Q: What are the starting sequences, and how does the binder sit?

Target, a DUF1292 domain-containing protein from Bacillota (possibly one domain of it): MDDKFKVVDENNLEHDAEVITAFTYKNKDYLVYSVDSDEENSNILVSRLVKDGEGYDIIEDIEDNDERQEVQNAVKEILSSIE

Starting nanobody: QVQLQESGGGLVQPGGSLRLSCAASGSISSIIIMGWYRQTPGNQRELVATINNLGITNYADSLKGRFTISRENAENTVYLQMNSLKPEDTAIYYCKYIVLTRSGRVGAYWGQGTQVTVSS

Structure prediction before any mutation:
Amino acid sequence: MDDKFKVVDENNLEHDAEVITAFTYKNKDYLVYSVDSDEENSNILVSRLVKDGEGYDIIEDIEDNDERQEVQNAVKEILSSIE
Amino acid sequence: QVQLQESGGGLVQPGGSLRLSCAASGSISSIIIMGWYRQTPGNQRELVATINNLGITNYADSLKGRFTISRENAENTVYLQMNSLKPEDTAIYYCKYIVLTRSGRVGAYWGQGTQVTVSS
Repeated sequence: MDDKFKVVDENNLEHDAEVITAFTYKNKDYLVYSVDSDEENSNILVSRLVKDGEGYDIIEDIEDNDERQEVQNAVKEILSSIE
Repeated sequence: QVQLQESGGGLVQPGGSLRLSCAASGSISSIIIMGWYRQTPGNQRELVATINNLGITNYADSLKGRFTISRENAENTVYLQMNSLKPEDTAIYYCKYIVLTRSGRVGAYWGQGTQVTVSS
């Protein structure tokens, strides 16, 4: 079985991704994952993991610049620990 | 469907110890992060500890040194060892997992909670 999974975003669109890890920061859950891209790169992304209005888990973009910077710093620390 | 079941709560005297367990069952492909939270009446749930699939642990600052999170991957079980318990530790303790299900979706699941009461 391949290691890909599907996450659903706030627009109810599915994405093929591969889970790397997760963490909780300031009472919010964040998922670190890679998306199938070109042959040269893994595109490592981080999104909030939230429940939609019907109770399903979806990913949500981080739009606030301060939050994005803090979360990206956390991801950088995590990725440095597994190199 | 994923279900979590906590156990190990109860009444204990100040200075005592308890070990909480949380077992996950259901259609799980892998477990990404496991954690413990606690809640007192009138307050939000607060993080106690997490351990993720990379082995990285995180503890609430006020609890560091007294509580230890650990996992048993073969049993889909997370533990919380609570030592030197204080009356302020009285709360409902919830486990939470983020898992990849066998249907290929990532989701967060909570247990029903287990009461810990520290009282003389």

A: The structures and binding effects here are predictions, not measurements. Numbering runs sequentially along each chain, without an antibody scheme.

The binder's CDR1 and CDR2 lie against the target strand running from V19 to T24, with CDR2 also reaching I78 and I82. CDR3 covers the target's hydrophobic F5, L31 and L49 and forms salt bridges with its D29 and E14. This design is the first incumbent, the best so far, on which each trial builds.

Q: The first trial is I98→R, in CDR3. The isoleucine rests against the target's D29 and L49. Is binding preserved?

A: No, it is predicted to fall sharply, and no reliable bound arrangement emerges. Arginine might seem a partner for D29, but a long, charged side chain probably fits poorly beside the hydrophobic L49.

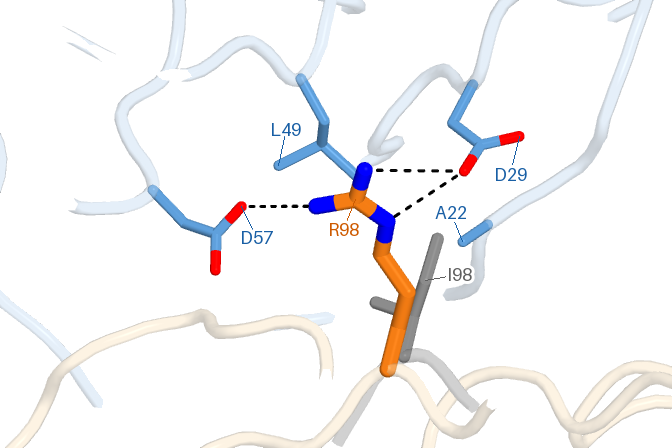
I98→R near the target's A22, D29, L49 and D57, with the old side chain gray, the new one orange and target residues blue. Throughout, dashed lines are the polar contacts of just the one model drawn; the discussion ignores those that don't recur across predictions.

Q: Next is G104→L, in CDR3, where glycine makes a backbone hydrogen bond with the backbone of the target's K6. Should the variant keep, gain or lose binding?

A: It is likely to keep it. Leucine makes the same bond and adds no packing, which suggests the main chain does the work here. The incumbent stays.

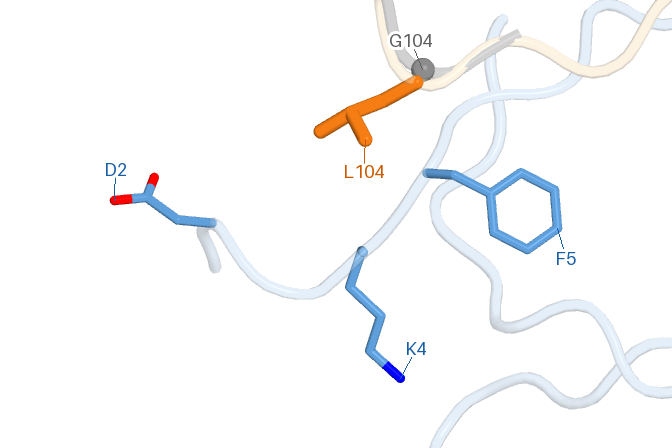
G104→L near the target's D2, K4 and F5.

Q: The binder's K96, at the base of CDR3, forms the salt bridge with the target's D29. Is binding lost with K96→G?

A: Yes, predicted binding declines steeply, and the binder cannot be placed with confidence. Glycine removes the charge that pairs with D29 and may also loosen the loop's base.

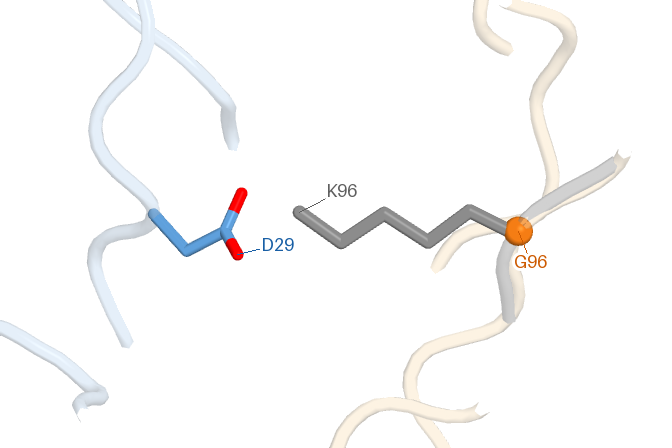
K96→G near the target's D29, overlaid on the earlier design's pose.

Q: Take I98→F, L100→D and R105→N together in CDR3. I98 contacts the target's D29 and L49, L100 lies on its F5, and R105 pairs with its E14. Is this an improvement on the incumbent?

A: No, it is a large predicted step backward, with no dependable model of the complex. Added bulk, a charge beside an aromatic ring and a lost salt bridge could each contribute, and this trial cannot separate them.

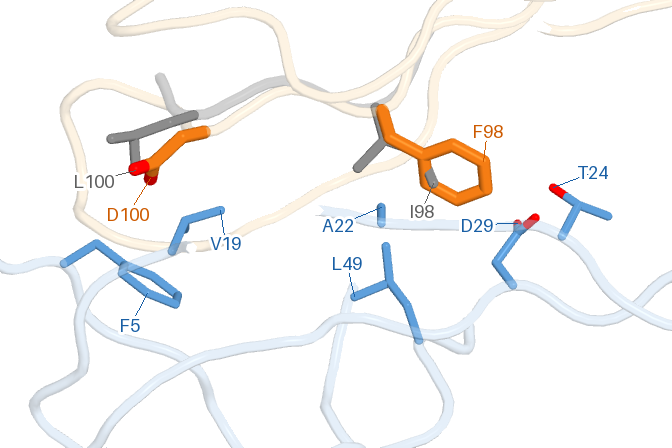
I98→F and L100→D near the target's F5, V19, A22, T24, D29 and L49.

Q: The backbone of A108, in CDR3, hydrogen-bonds to the target's K51 and D57. Is A108→H an upgrade or a downgrade?

A: A predicted downgrade. Histidine keeps those bonds, adds hydrogen bonds to the target's D29 and D57, and packs against its L49, K51 and D57. The contacts alone don't explain the loss, though partly burying a polar ring may cost more than it returns.

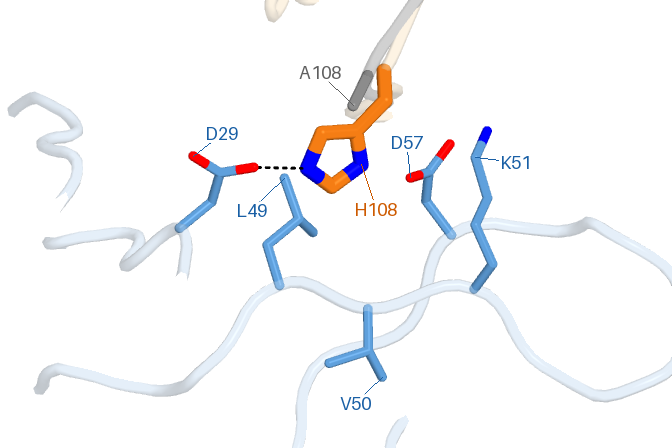
A108→H near the target's D29, L49, V50, K51 and D57.

Q: Now I33→V in CDR1, L54→Q in CDR2 and R105→Y in CDR3. I33 touches the target's A22 and F23, L54 its T21 and I82, and R105 its E14. Is the variant worth synthesizing for tighter binding?

A: No, it is expected to bind far worse. V33 no longer reaches F23, and Q54 loses T21. Y105 leans on the target's K6 and meets E14 with a hydrogen bond instead of a salt bridge. The binder's I98 gains the target's A22, while its N52 loses a bond to that residue's backbone. Thinner packing and the missing charge are plausible causes, but no single change can be blamed.

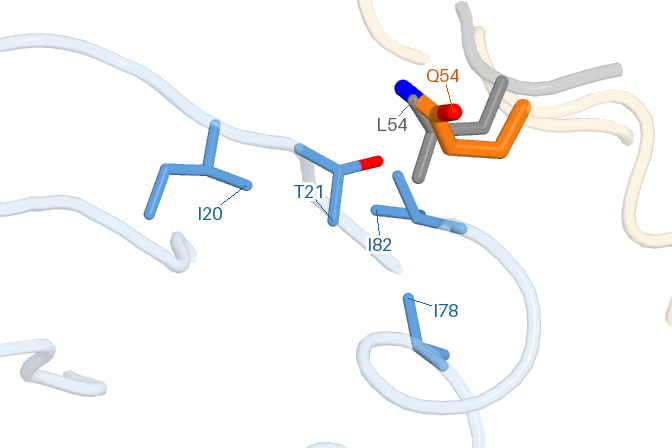
L54→Q near the target's I20, T21, I78 and I82.

Q: R105→D, on its own, replaces the arginine paired with the target's E14. Is binding preserved?

A: No, the prediction is much weaker binding, without a trustworthy pose. Aspartate probably turns an attraction to E14 into repulsion, so this does not show that arginine itself is required.

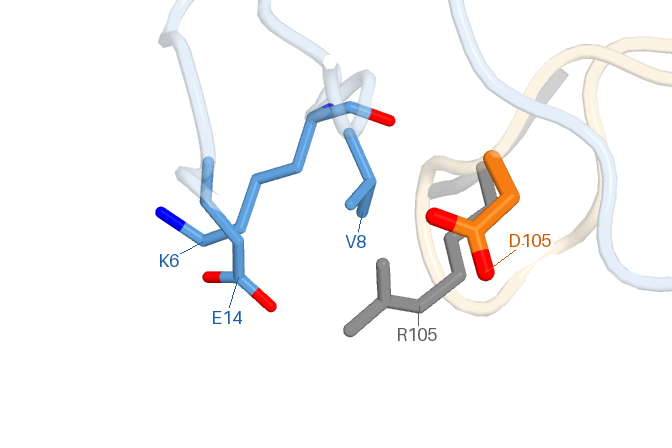
R105→D near the target's K6, V8 and E14, overlaid on the earlier design's pose.

Q: V106, in CDR3, sits on the target's F5, L31 and L49. Should V106→P keep, gain or lose binding?

A: It is likely to gain, and becomes the incumbent. Proline holds those contacts and reaches the target's I59. The binder's L100 also picks up the target's K4 and V19, and its S30 hydrogen-bonds to the target's D3. Proline's nonpolar ring suits this patch, and its restricted backbone may hold the loop in a useful shape.

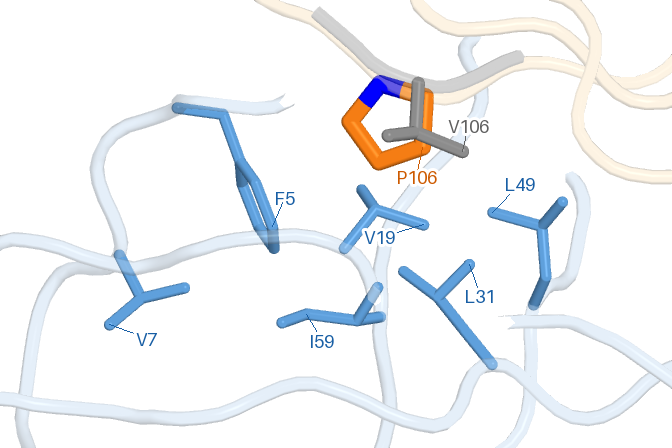
V106→P near the target's F5, V7, V19, L31, L49 and I59.

Q: With P106 in place, I32 in CDR1 touches the target's V19, T21, A22 and L31. Is binding lost with I32→T?

A: Yes, it drops heavily in the prediction. Threonine keeps V19, T21 and A22 but falls short of L31. Being smaller and more polar, it presumably covers this largely nonpolar surface less well.

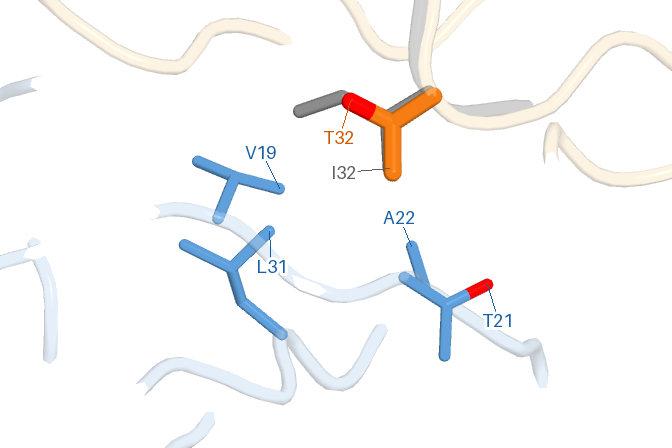
I32→T near the target's V19, T21, A22 and L31.

Q: L54, in CDR2, lies against the target's T21 and I82. Does L54→Y improve on the incumbent?

A: Yes, it is a predicted improvement and is carried forward. Tyrosine retains both partners, packs against the target's I20 and hydrogen-bonds to its backbone. A broad ring with a polar tip seems to suit this spot between strand and helix.

Other contacts shift too. The binder's Y37, I56 and I98 gain the target's T24, S81 and A22 respectively, while its I32, I33 and N52 let go of L31, F23 and A22.

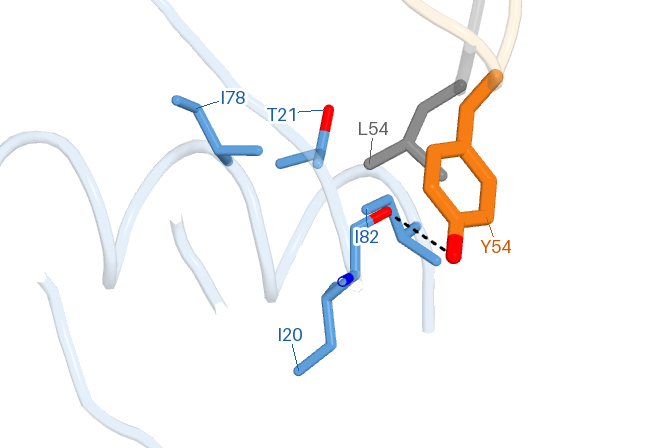
L54→Y near the target's I20, T21, I78 and I82.

Q: Consider I32→Y, R105→V and A108→F together. I32 now touches the target's V19, T21 and A22, R105 has no lasting contact, and A108 bonds through its backbone to the target's K51 and D57. Upgrade or downgrade?

A: A predicted upgrade, and all three changes join the incumbent. Y32 gives up A22 but packs against the target's D3 and hydrogen-bonds to it. F108 keeps the backbone bonds and lays its ring on the target's L49, V50 and K51. V105 only grazes the target's D57.

The binder's S30 gains a bond to the target's D2 backbone and its I33 regains F23, while its Y37 and Y54 lose hydrogen bonds and its L100 leaves V19. The added aromatic packing plausibly helps, but the credit belongs to the set.

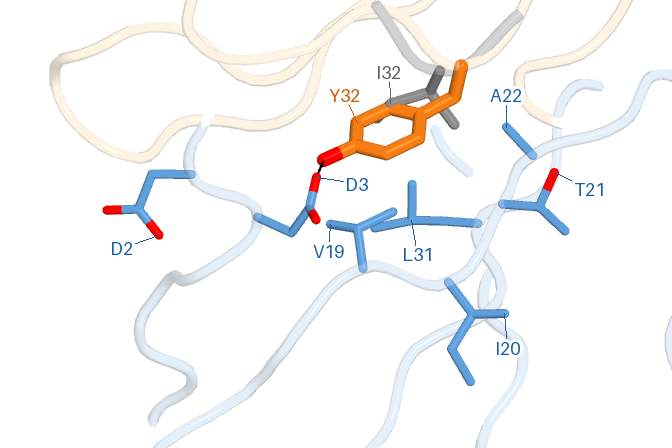
I32→Y near the target's D2, D3, V19, I20, T21, A22 and L31.

Q: The binder's I98 now nestles against the target's A22 and D29. Is I98→F alone worth synthesizing?

A: No, it probably binds much worse. The ring contacts the target's L31 and L49 instead, and the binder's P106 loses L31, its L100 loses F5 and its S30 loses D2. New target contacts from the binder's I56, N58 and F108 do not compensate. Phenylalanine appears too bulky here and may displace its neighbours.

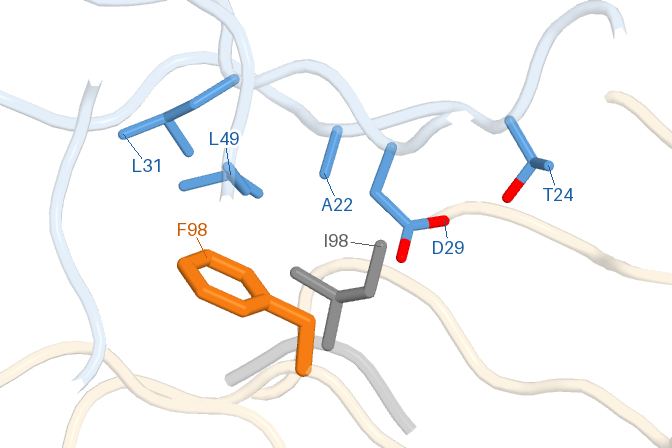
I98→F near the target's A22, T24, D29, L31 and L49.

Q: The binder's F108 covers the target's L49, V50 and K51, with backbone bonds to K51 and D57. Is binding preserved with F108→D?

A: No, it is computed to be greatly reduced. Aspartate forms a salt bridge with K51 but sits close to the negative D57, and the ring's packing and the backbone bonds vanish. The binder's N52 gains a bond to the target's T21, but its S29 and S30 release D2 and its L100 releases F5. Repulsion and lost nonpolar cover likely outweigh the new ion pair.

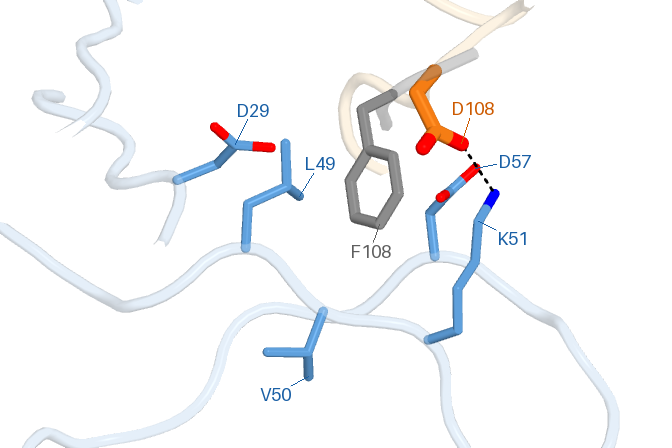
F108→D near the target's D29, L49, V50, K51 and D57.

Q: L100, in CDR3, rests on the target's D3 and F5. Should L100→A keep, gain or lose binding?

A: It is likely to lose a great deal. Alanine merely brushes the target's D2. The binder's S29 and S30 lose their bonds to D2, and its Y32 leaves T21, although its Y37, Y54 and V105 gain the target's T24, I20 and F5 respectively. Leucine's reach probably helps hold the target's N-terminal segment against the binder.

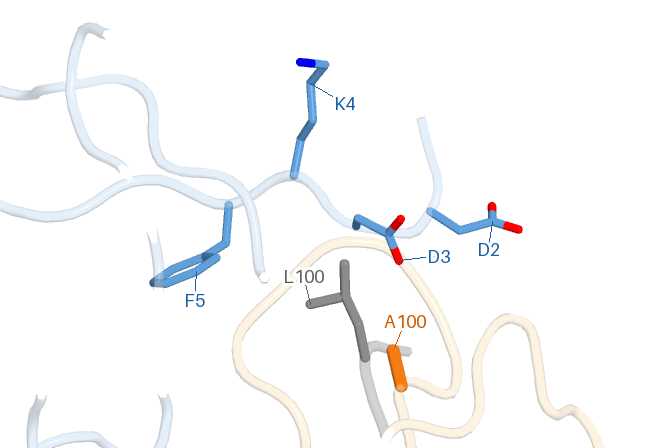
L100→A near the target's D2, D3, K4 and F5.

Q: K96→G comes up again on the present incumbent, where the lysine still pairs with the target's D29. Is binding lost?

A: Yes, the predicted loss is again large, with no convincing bound structure. The contacts gained since apparently cannot stand in for this lysine.

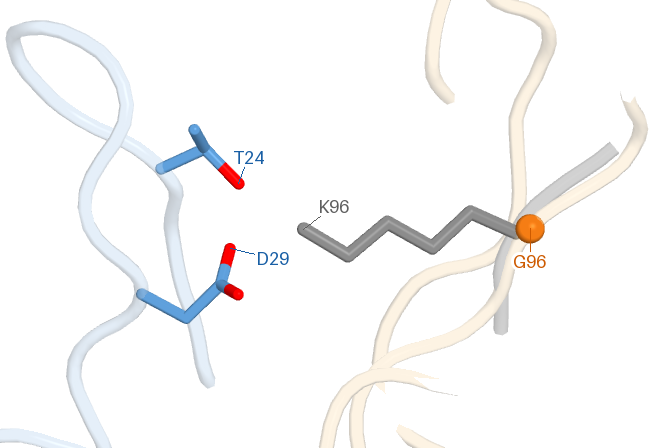
K96→G near the target's T24 and D29, overlaid on the earlier design's pose.

Q: Take I56→Y in CDR2 with K96→R and G104→F in CDR3. I56 skims the target's S81, K96 pairs with its D29, and G104 lightly meets its F5. Is this an improvement on the incumbent?

A: No, it is a predicted step backward. Y56 packs against the target's F23 and I78, R96 keeps the salt bridge, and F104 hardly engages F5 and K6. The binder's Y32 trades the target's T21 for A22, and its framework L47 and T50 gain N27 and T24. Its S29 and N53, however, lose hydrogen bonds to the backbone of the target's D2 and I20. The larger side chains may shift the binder's seating, but which one matters is unresolved.

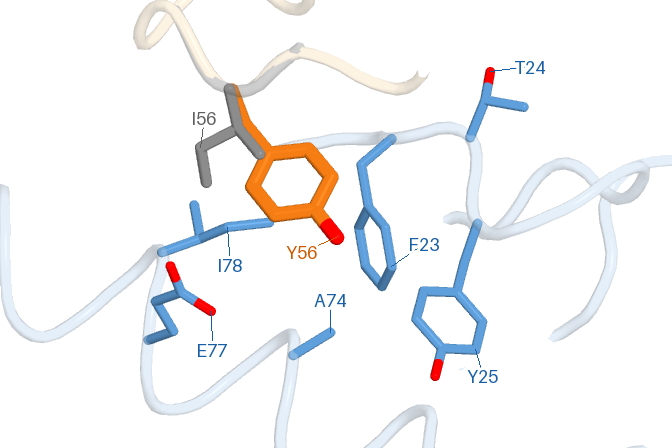
I56→Y near the target's F23, T24, Y25, A74, E77 and I78, with the old binder overlaid on the new pose.

Q: Which design is best overall?

A: The one carrying I32→Y, L54→Y, R105→V, V106→P and A108→F. It is predicted to bind far better than the start, and its interface is modelled with confidence.

Final sequence: QVQLQESGGGLVQPGGSLRLSCAASGSISSIYIMGWYRQTPGNQRELVATINNYGITNYADSLKGRFTISRENAENTVYLQMNSLKPEDTAIYYCKYIVLTRSGVPGFYWGQGTQVTVSS

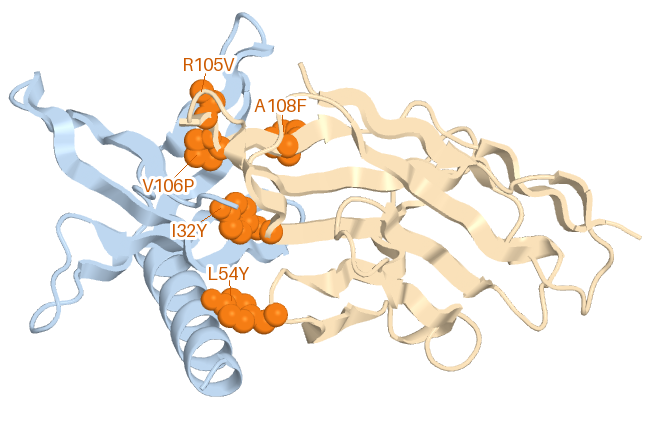
The final complex, with the target pale blue, the binder pale orange and side chains that differ from the start as orange spheres.

Q: What does this target want from a binder?

A: The predictions favor nonpolar CDR3 side chains of the right size, beside a lysine at binder position 96 that pairs with the target's D29. That means compact isoleucine at 98 against the target's A22 and D29, leucine at 100 on its D3 and F5, and proline at 106 on its F5 and L31.

They also favor aromatic rings around that core. Tyrosine at binder position 54 spans the target's T21 and I82. Tyrosine at 32, reaching the target's D3 and V19, and phenylalanine at 108, over its L49 to K51, are supported as part of a combined change. Hydrogen bonds from the binder's S29 and S30 to the target's N-terminal residues, and from its N53 to I20 and T21, complete the interface.

On the binder, the predictions argue against glycine at 96, arginine or phenylalanine at 98, shrinking 32 or 100, histidine at 108, and aspartate at 105 or 108, near the target's own acidic residues. They favor a well-fitted side chain over one that simply adds contacts.